Q: The target is a GIY-YIG nuclease family protein from a Nitrospinota bacterium, possibly just one domain of it, and the binder is a 77-residue minibinder.

Target: MERSGGLYVVVLSLPRPALIKVGALGKIPFGAGTYMYVGSAIAGLEQRIARHKARQGKKLRWHIDYLRQRAKWMDALTFSPDGGECALARRVVEAVEGEWAYPRFGASDCRCRGHLAHAPGSASRAISALRSLGGRELAKGGGPAPMRVE

Starting design: QGLSPEDRRELRRSNRRREAFLRRHASRDPRARREAERIIARAERSPDADPRFVRAFGEFLLRHPELRRAWLRLIRQ

Predicted complex (target, then binder):
Amino acid sequence: MERSGGLYVVVLSLPRPALIKVGALGKIPFGAGTYMYVGSAIAGLEQRIARHKARQGKKLRWHIDYLRQRAKWMDALTFSPDGGECALARRVVEAVEGEWAYPRFGASDCRCRGHLAHAPGSASRAISALRSLGGRELAKGGGPAPMRVE
Amino acid sequence: QGLSPEDRRELRRSNRRREAFLRRHASRDPRARREAERIIARAERSPDADPRFVRAFGEFLLRHPELRRAWLRLIRQ
């Protein structure tokens, strides 16, 4: 079913430090390195990830949209929905030996520290850590016409 | 490798607005006022355009929702 839900981690790379205006958070300095944004979708996981990947043709709505305008897309991985976004975000920060990029980034609907991790190392190292954590590559939709039954 | 000179100037300008907000809008709550004073003092001891001040300001707003709302109204201009 194309509309399945779940958790995901978007992996972005920022090659040089940049000051970026992130909506209501204001102008935030970001260091160089790898950023991992944790999110969820109730349905339409593939569509949500595709929207995050797009730089053009979208209104800037979520905090990650602003970072994406400046950061290079590296990958997106999906995860079991068990535990929810907040638990996954903590596991991600630990797995990549990183830090929270900014307070409450991406966390408008919860009370946790935030959903954006930062590590100064390469995206490939971060992706390997995420795979060890249980991340799976998003299945490629070749545009199959039929909706699949469960 | 740090921020560009233009970005540093803009961060400096933005941090001055954050400092002014803290001084003007810290609540009558003694705890909030003490927190704001500590954040400002740390920023004054740091080199201009300290990115740590931006993080500390964000964390302060998490603890003080009314001030967060006031800040959001201010910066939408």

How does the binder sit?

A: The structures and binding effects discussed here are all computational predictions, not measurements. The binder's first helix lies along a target strand: D7 and R18 hydrogen-bond to the backbone of target L19 and K27, E10 forms a salt bridge with K27, and L11 rests on L19 and P29. From the third helix, binder P51 and V54 meet target P29, while R55, E59 and L62 reach the loops holding target W100 to R104 and R113. In the fourth helix, L72 touches target A24. This design is the initial reference, the best so far against which each binder edit is judged.

Q: G2, in the binder's opening loop, only grazes target P17. Can G2P be regarded as beneficial for engaging the target?

A: No, it is predicted to be inconsequential. Proline restricts the backbone but makes the same faint contact, so the reference stays.

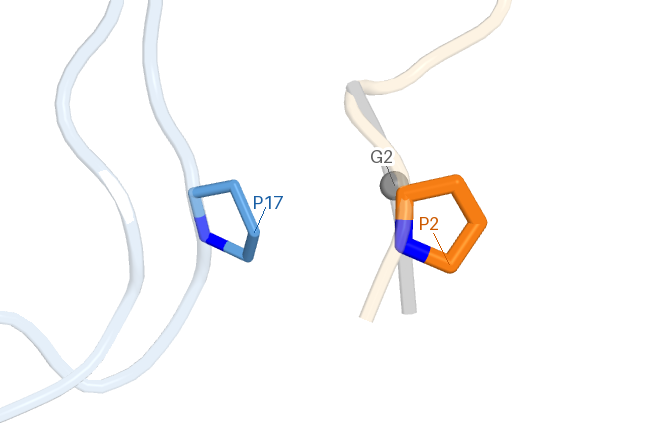
G2P near target P17, with the old side chain in gray, the new one in orange and target residues in blue. Only one of the repeated predictions is pictured each time, with dashes for its possible hydrogen bonds; the discussion ignores those that don't recur across predictions.

Q: L62, in the third helix, lies against target R104. Rate L62E as positive, negative or null for affinity.

A: Null, most likely. Glutamate keeps the contact and adds a salt bridge with R104. Pairing charges also costs them some hydration, which may cancel the gain. Leucine stays.

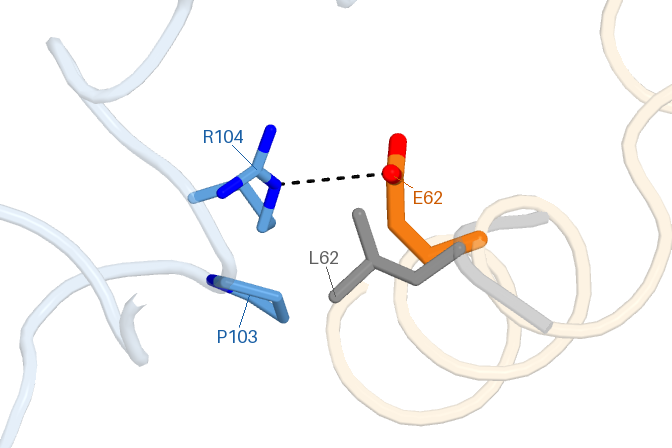
L62E with target P103 and R104.

Q: G58, in the same helix, brushes target P103. Would G58N compromise the binder's hold?

A: Yes, the predicted hold weakens. Asparagine makes only a glancing contact, now with target Y102. There may be little room for a side chain so near this loop, though the contacts do not establish that. Glycine is kept.

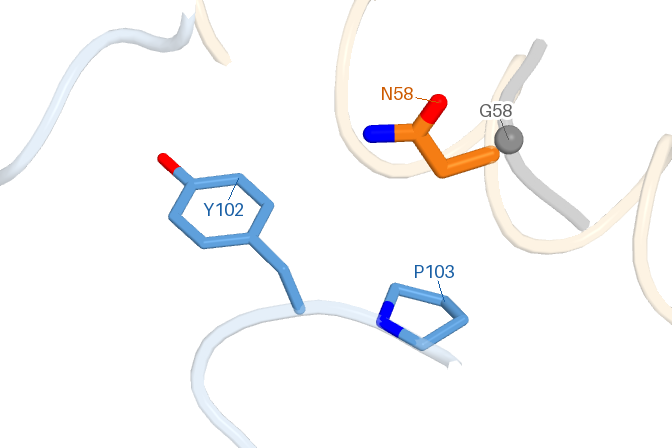
G58N with target Y102 and P103.

Q: L72, in the fourth helix, rests on target A24. Predict the outcome of L72E on complex formation.

A: Complex formation is predicted to be strongly favoured, and this design becomes the reference. Glutamate also rests on A24, so the contacts do not explain the gain. One possibility is that a partly exposed site suits a charged side chain better than a greasy one.

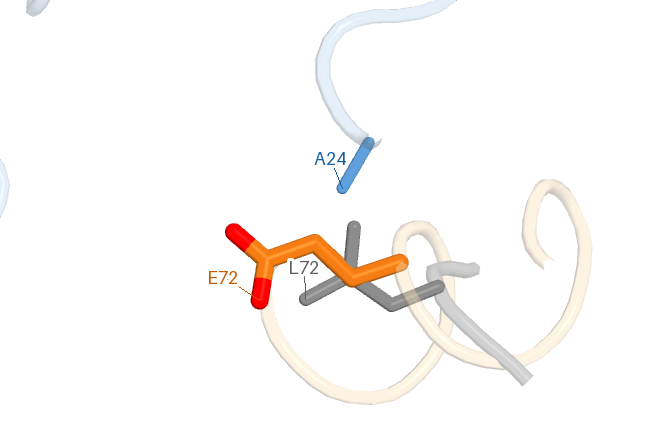
L72E with target A24.

Q: R18, in the first helix, hydrogen-bonds to the backbone of target K27. Can R18G be regarded as beneficial?

A: No, it is predicted to be very detrimental and is dropped. Glycine has no stable contact with the target. Binder V54 picks up target I28, but binder E59 loses its salt bridge with target R113. The missing hydrogen bond and glycine's tendency to loosen a helix could both contribute.

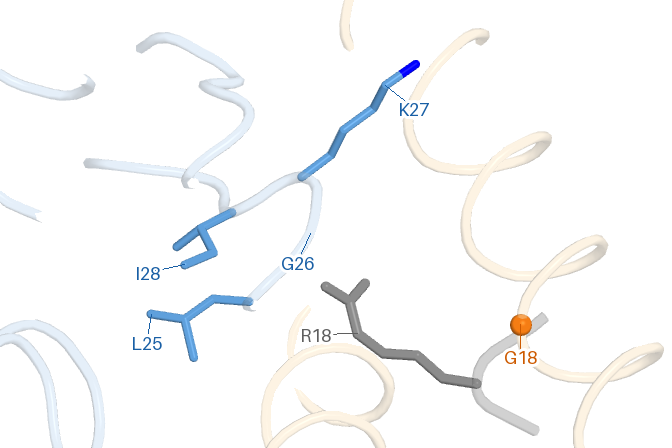
R18G with target L25, G26, K27 and I28.

Q: P51, in the third helix, sits against target P29. Is P51V positive, negative or null for affinity?

A: Positive, most likely, and the reference now carries V51 alongside E72. Valine touches the same residue. Its branched, nonpolar side chain may fit the proline ring better, or the binder's backbone may settle more comfortably.

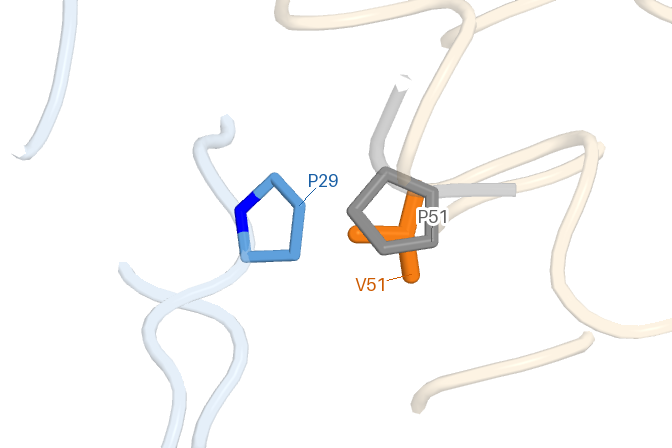
P51V with target P29.

Q: E59, in the third helix, lies on target P103 and pairs with target R113. Would E59D compromise the hold?

A: Yes, it would probably loosen it, so glutamate stays. Aspartate keeps the salt bridge but, being one carbon shorter, no longer lies on P103. That suggests the side chain's length matters as well as its charge.

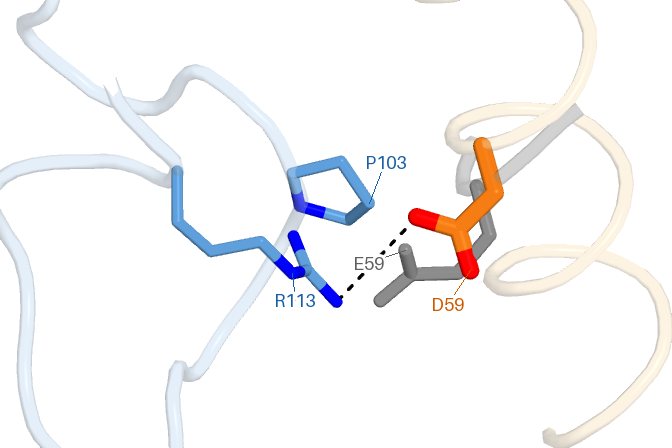
E59D with target P103 and R113.

Q: I75, in the fourth helix, touches target A24. What does I75Q do to complex formation?

A: Complex formation is predicted to be favoured, and Q75 joins the reference. Glutamine still touches A24, while binder W71 gains a hydrogen bond to the backbone of target L25 and binder R76 comes against A24. The benefit may come from this end of the binder seating itself differently.

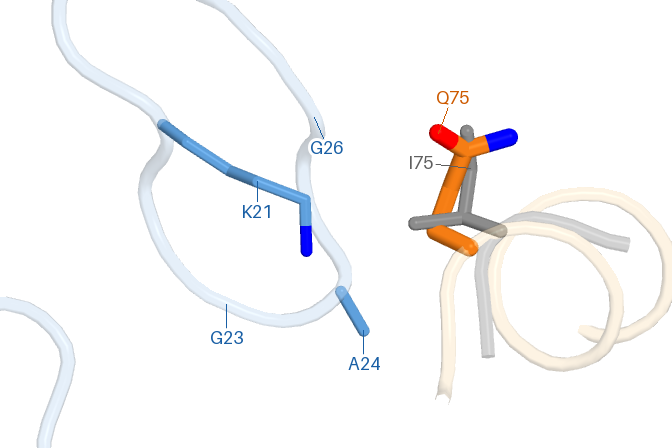
I75Q with target K21, G23, A24 and G26.

Q: V54, in the third helix, nestles against target P29 and Y102. Can V54E be regarded as beneficial?

A: No, it is predicted to be detrimental. Glutamate keeps both contacts and adds a hydrogen bond to Y102, while binder L3 loses touch with target L19. A single hydrogen bond probably cannot repay placing a charge between two largely nonpolar rings. Valine remains.

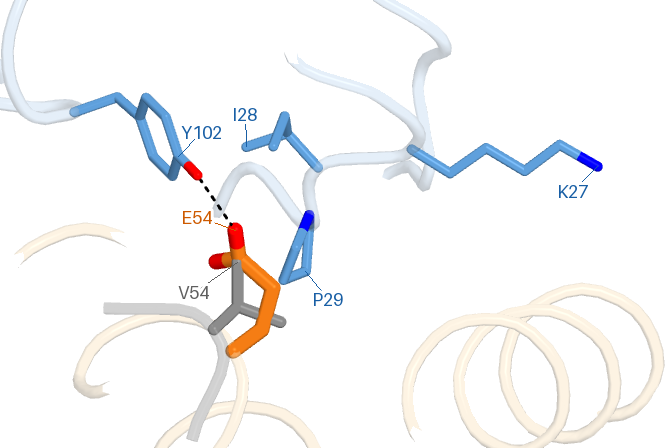
V54E with target K27, I28, P29 and Y102.

Q: W71, in the fourth helix, hydrogen-bonds to the backbone of target L25. How would you rate W71Y for affinity?

A: Null, most likely. Tyrosine gives up the bond and merely skims target A24, L25 and G26. The bond therefore looks dispensable, and may not be what made I75Q helpful. The reference keeps tryptophan.

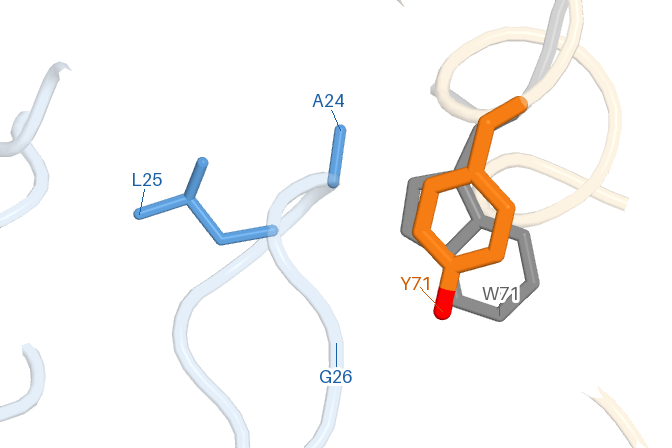
W71Y with target A24, L25 and G26.

Q: In the current reference, L62 touches both R104 and R113 of the target. Would L62Y compromise the hold?

A: Unlikely; the predicted hold stays about the same. Tyrosine meets both arginines and also target C112, but the wider contact brings no evident benefit, and the edit is not carried forward.

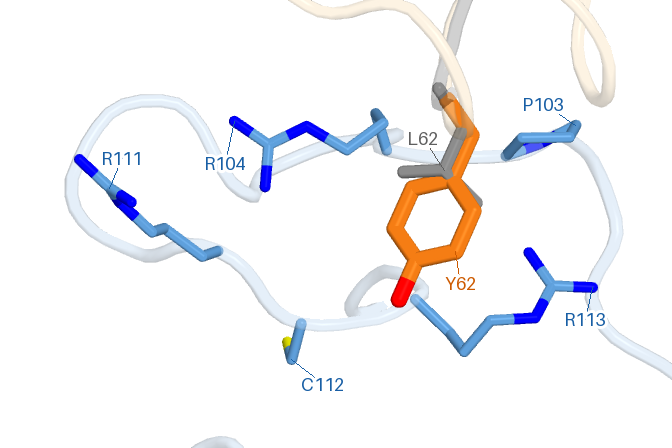
L62Y with target P103, R104, R111, C112 and R113.

Q: D7, in the first helix, lies against target L19 and hydrogen-bonds to its backbone. Predict the outcome of D7N on complex formation.

A: Complex formation is predicted to be disfavoured. Asparagine still touches L19, but the hydrogen bond disappears. Although the two side chains are similar in shape, a charged carboxylate is probably the better acceptor for a backbone NH. Aspartate is retained.

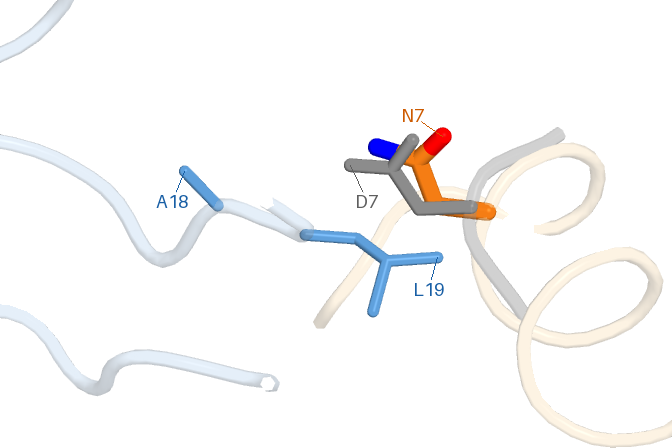
D7N with target A18 and L19.

Q: D7V puts a nonpolar side chain in place of that same hydrogen-bonding aspartate beside target L19. Can it be regarded as beneficial?

A: No, it is predicted to be detrimental, and the reference stands. Valine touches L19 but has no polar group for the bond. Binder S14 settles against target K27, while binder L3 slips off L19. Both replacements keep the contact and lose the hydrogen bond, which points to that bond as the valuable part.

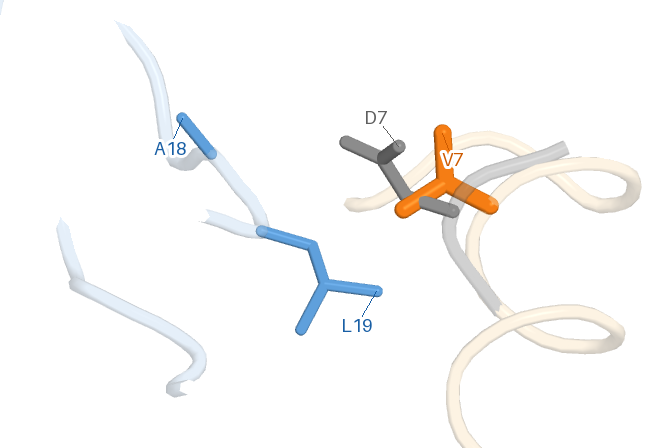
D7V with target A18 and L19.

Q: R17, in the first helix, holds its positive charge close to that of target K27. Rate R17A for affinity.

A: Null, most likely. Alanine removes the like-charge pairing and makes no lasting contact. Any repulsion was presumably mild, since long, flexible side chains can turn toward water. Arginine stays.

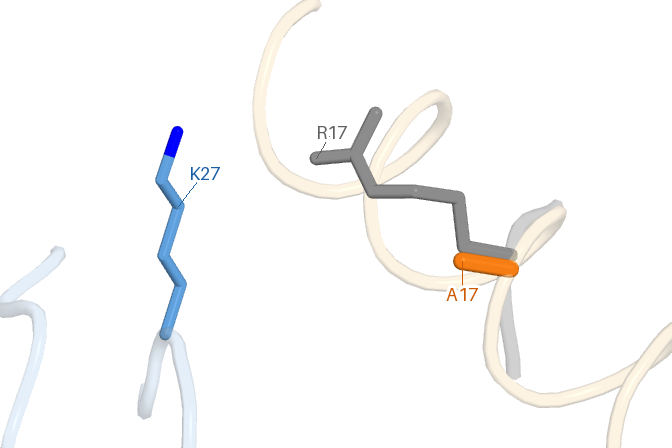
R17A with target K27.

Q: E72 rests on target A24, and E72L restores the starting leucine. Would that compromise the hold?

A: Yes, it would likely weaken it, so E72 remains. Leucine still touches A24, though binder W71 loses its bond to target L25. Since W71Y loses that bond harmlessly, it is a doubtful explanation. Still, the predicted preference for glutamate holds with V51 and Q75 present.

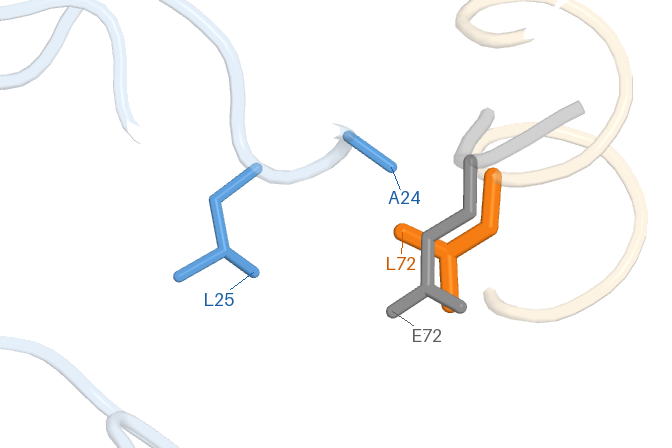
E72L with target A24 and L25.

Q: H64, in the loop between the third and fourth helices, has no consistent contact with the target. How does H64Y affect complex formation?

A: It is predicted to leave complex formation unaffected. Tyrosine does not engage the target either, which probably explains the indifference. The reference is unchanged.

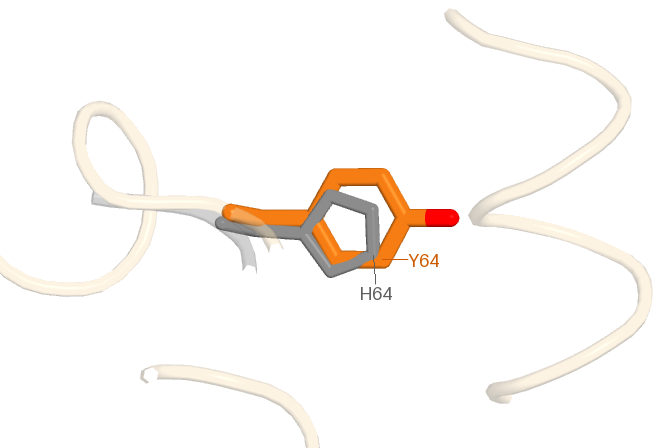
H64Y, with no target residue near enough to be drawn.

Q: S14, in the first helix, just brushes target K27. Can S14K be regarded as beneficial?

A: No, it is predicted to be highly detrimental. Lysine presses against K27, binder L3 and D7 lose their contact and hydrogen bond with target L19, and binder E59 parts from target R113. A long, positive side chain beside another lysine may push the binder out of position, though bulk and charge cannot be separated here. Serine stays.

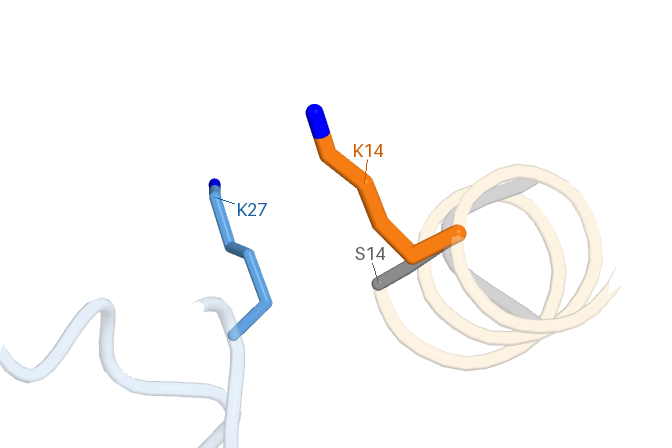
S14K with target K27.

Q: L62Q replaces the leucine lying on target R104 and R113. Is it positive, negative or null for affinity?

A: Null, most likely, so leucine is kept. Glutamine stays on R104 and hydrogen-bonds to the backbone of target C112, but leaves R113, and binder E59 loses its salt bridge there. These changes may offset one another, or each may count for little.

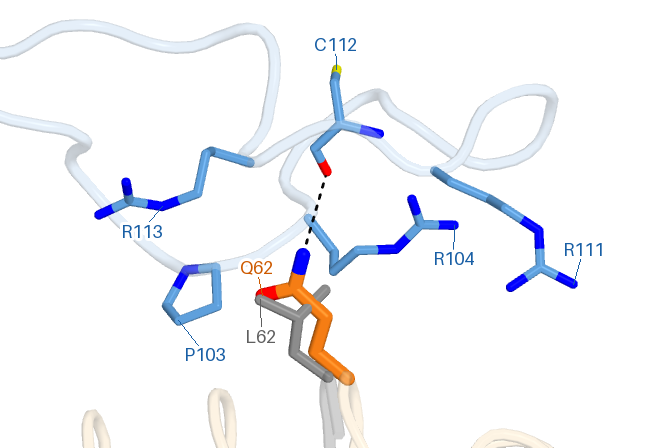
L62Q with target P103, R104, R111, C112 and R113.

Q: Which design comes out best overall?

A: The one carrying P51V, L72E and I75Q. It is predicted to bind far better than the starting design, and its interface is modelled with confidence.

Final design: QGLSPEDRRELRRSNRRREAFLRRHASRDPRARREAERIIARAERSPDADVRFVRAFGEFLLRHPELRRAWERLQRQ

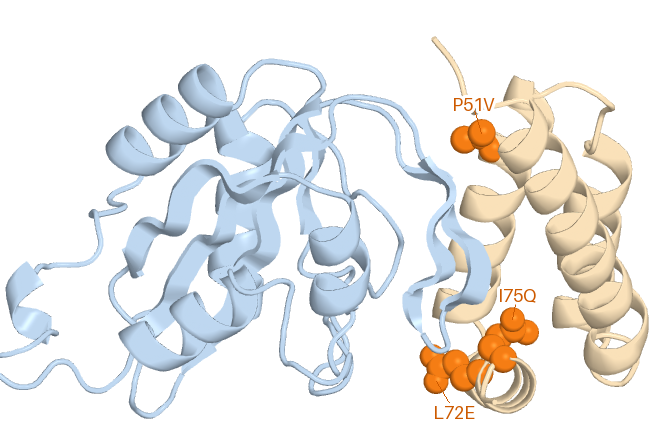
The whole final complex, with the target in pale blue, the binder in pale orange and the side chains that differ from the start as orange spheres.

Q: What does this target want from a binder?

A: Along the target strand holding L19 and K27, the predictions favour side chains that hydrogen-bond to the backbone: aspartate at binder position 7 and arginine at 18. Between them, the small serine at 14 does much better than lysine. Binder L3, E10, L11 and R55 also make contacts throughout the comparison of start and finish, but no edit tests their worth.

Around target P29 and Y102, the predictions favour compact nonpolar side chains, with valine at binder positions 51 and 54. Beside target P103, they favour glycine at 58 and, at 59, a glutamate long enough to lie on the proline while reaching target R113. Near target A24, they favour polar side chains, glutamate at 72 and glutamine at 75, over leucine and isoleucine.

Binder position 62 tolerates acidic, aromatic and amide side chains, and the substitutions at 2, 17, 64 and 71 make little predicted difference. The changes to avoid are removing the backbone hydrogen bonds at 7 and 18, putting lysine at 14, placing an acid at 54, adding asparagine at 58 and shortening 59. An extra salt bridge or hydrogen bond does not by itself improve predicted binding to this target.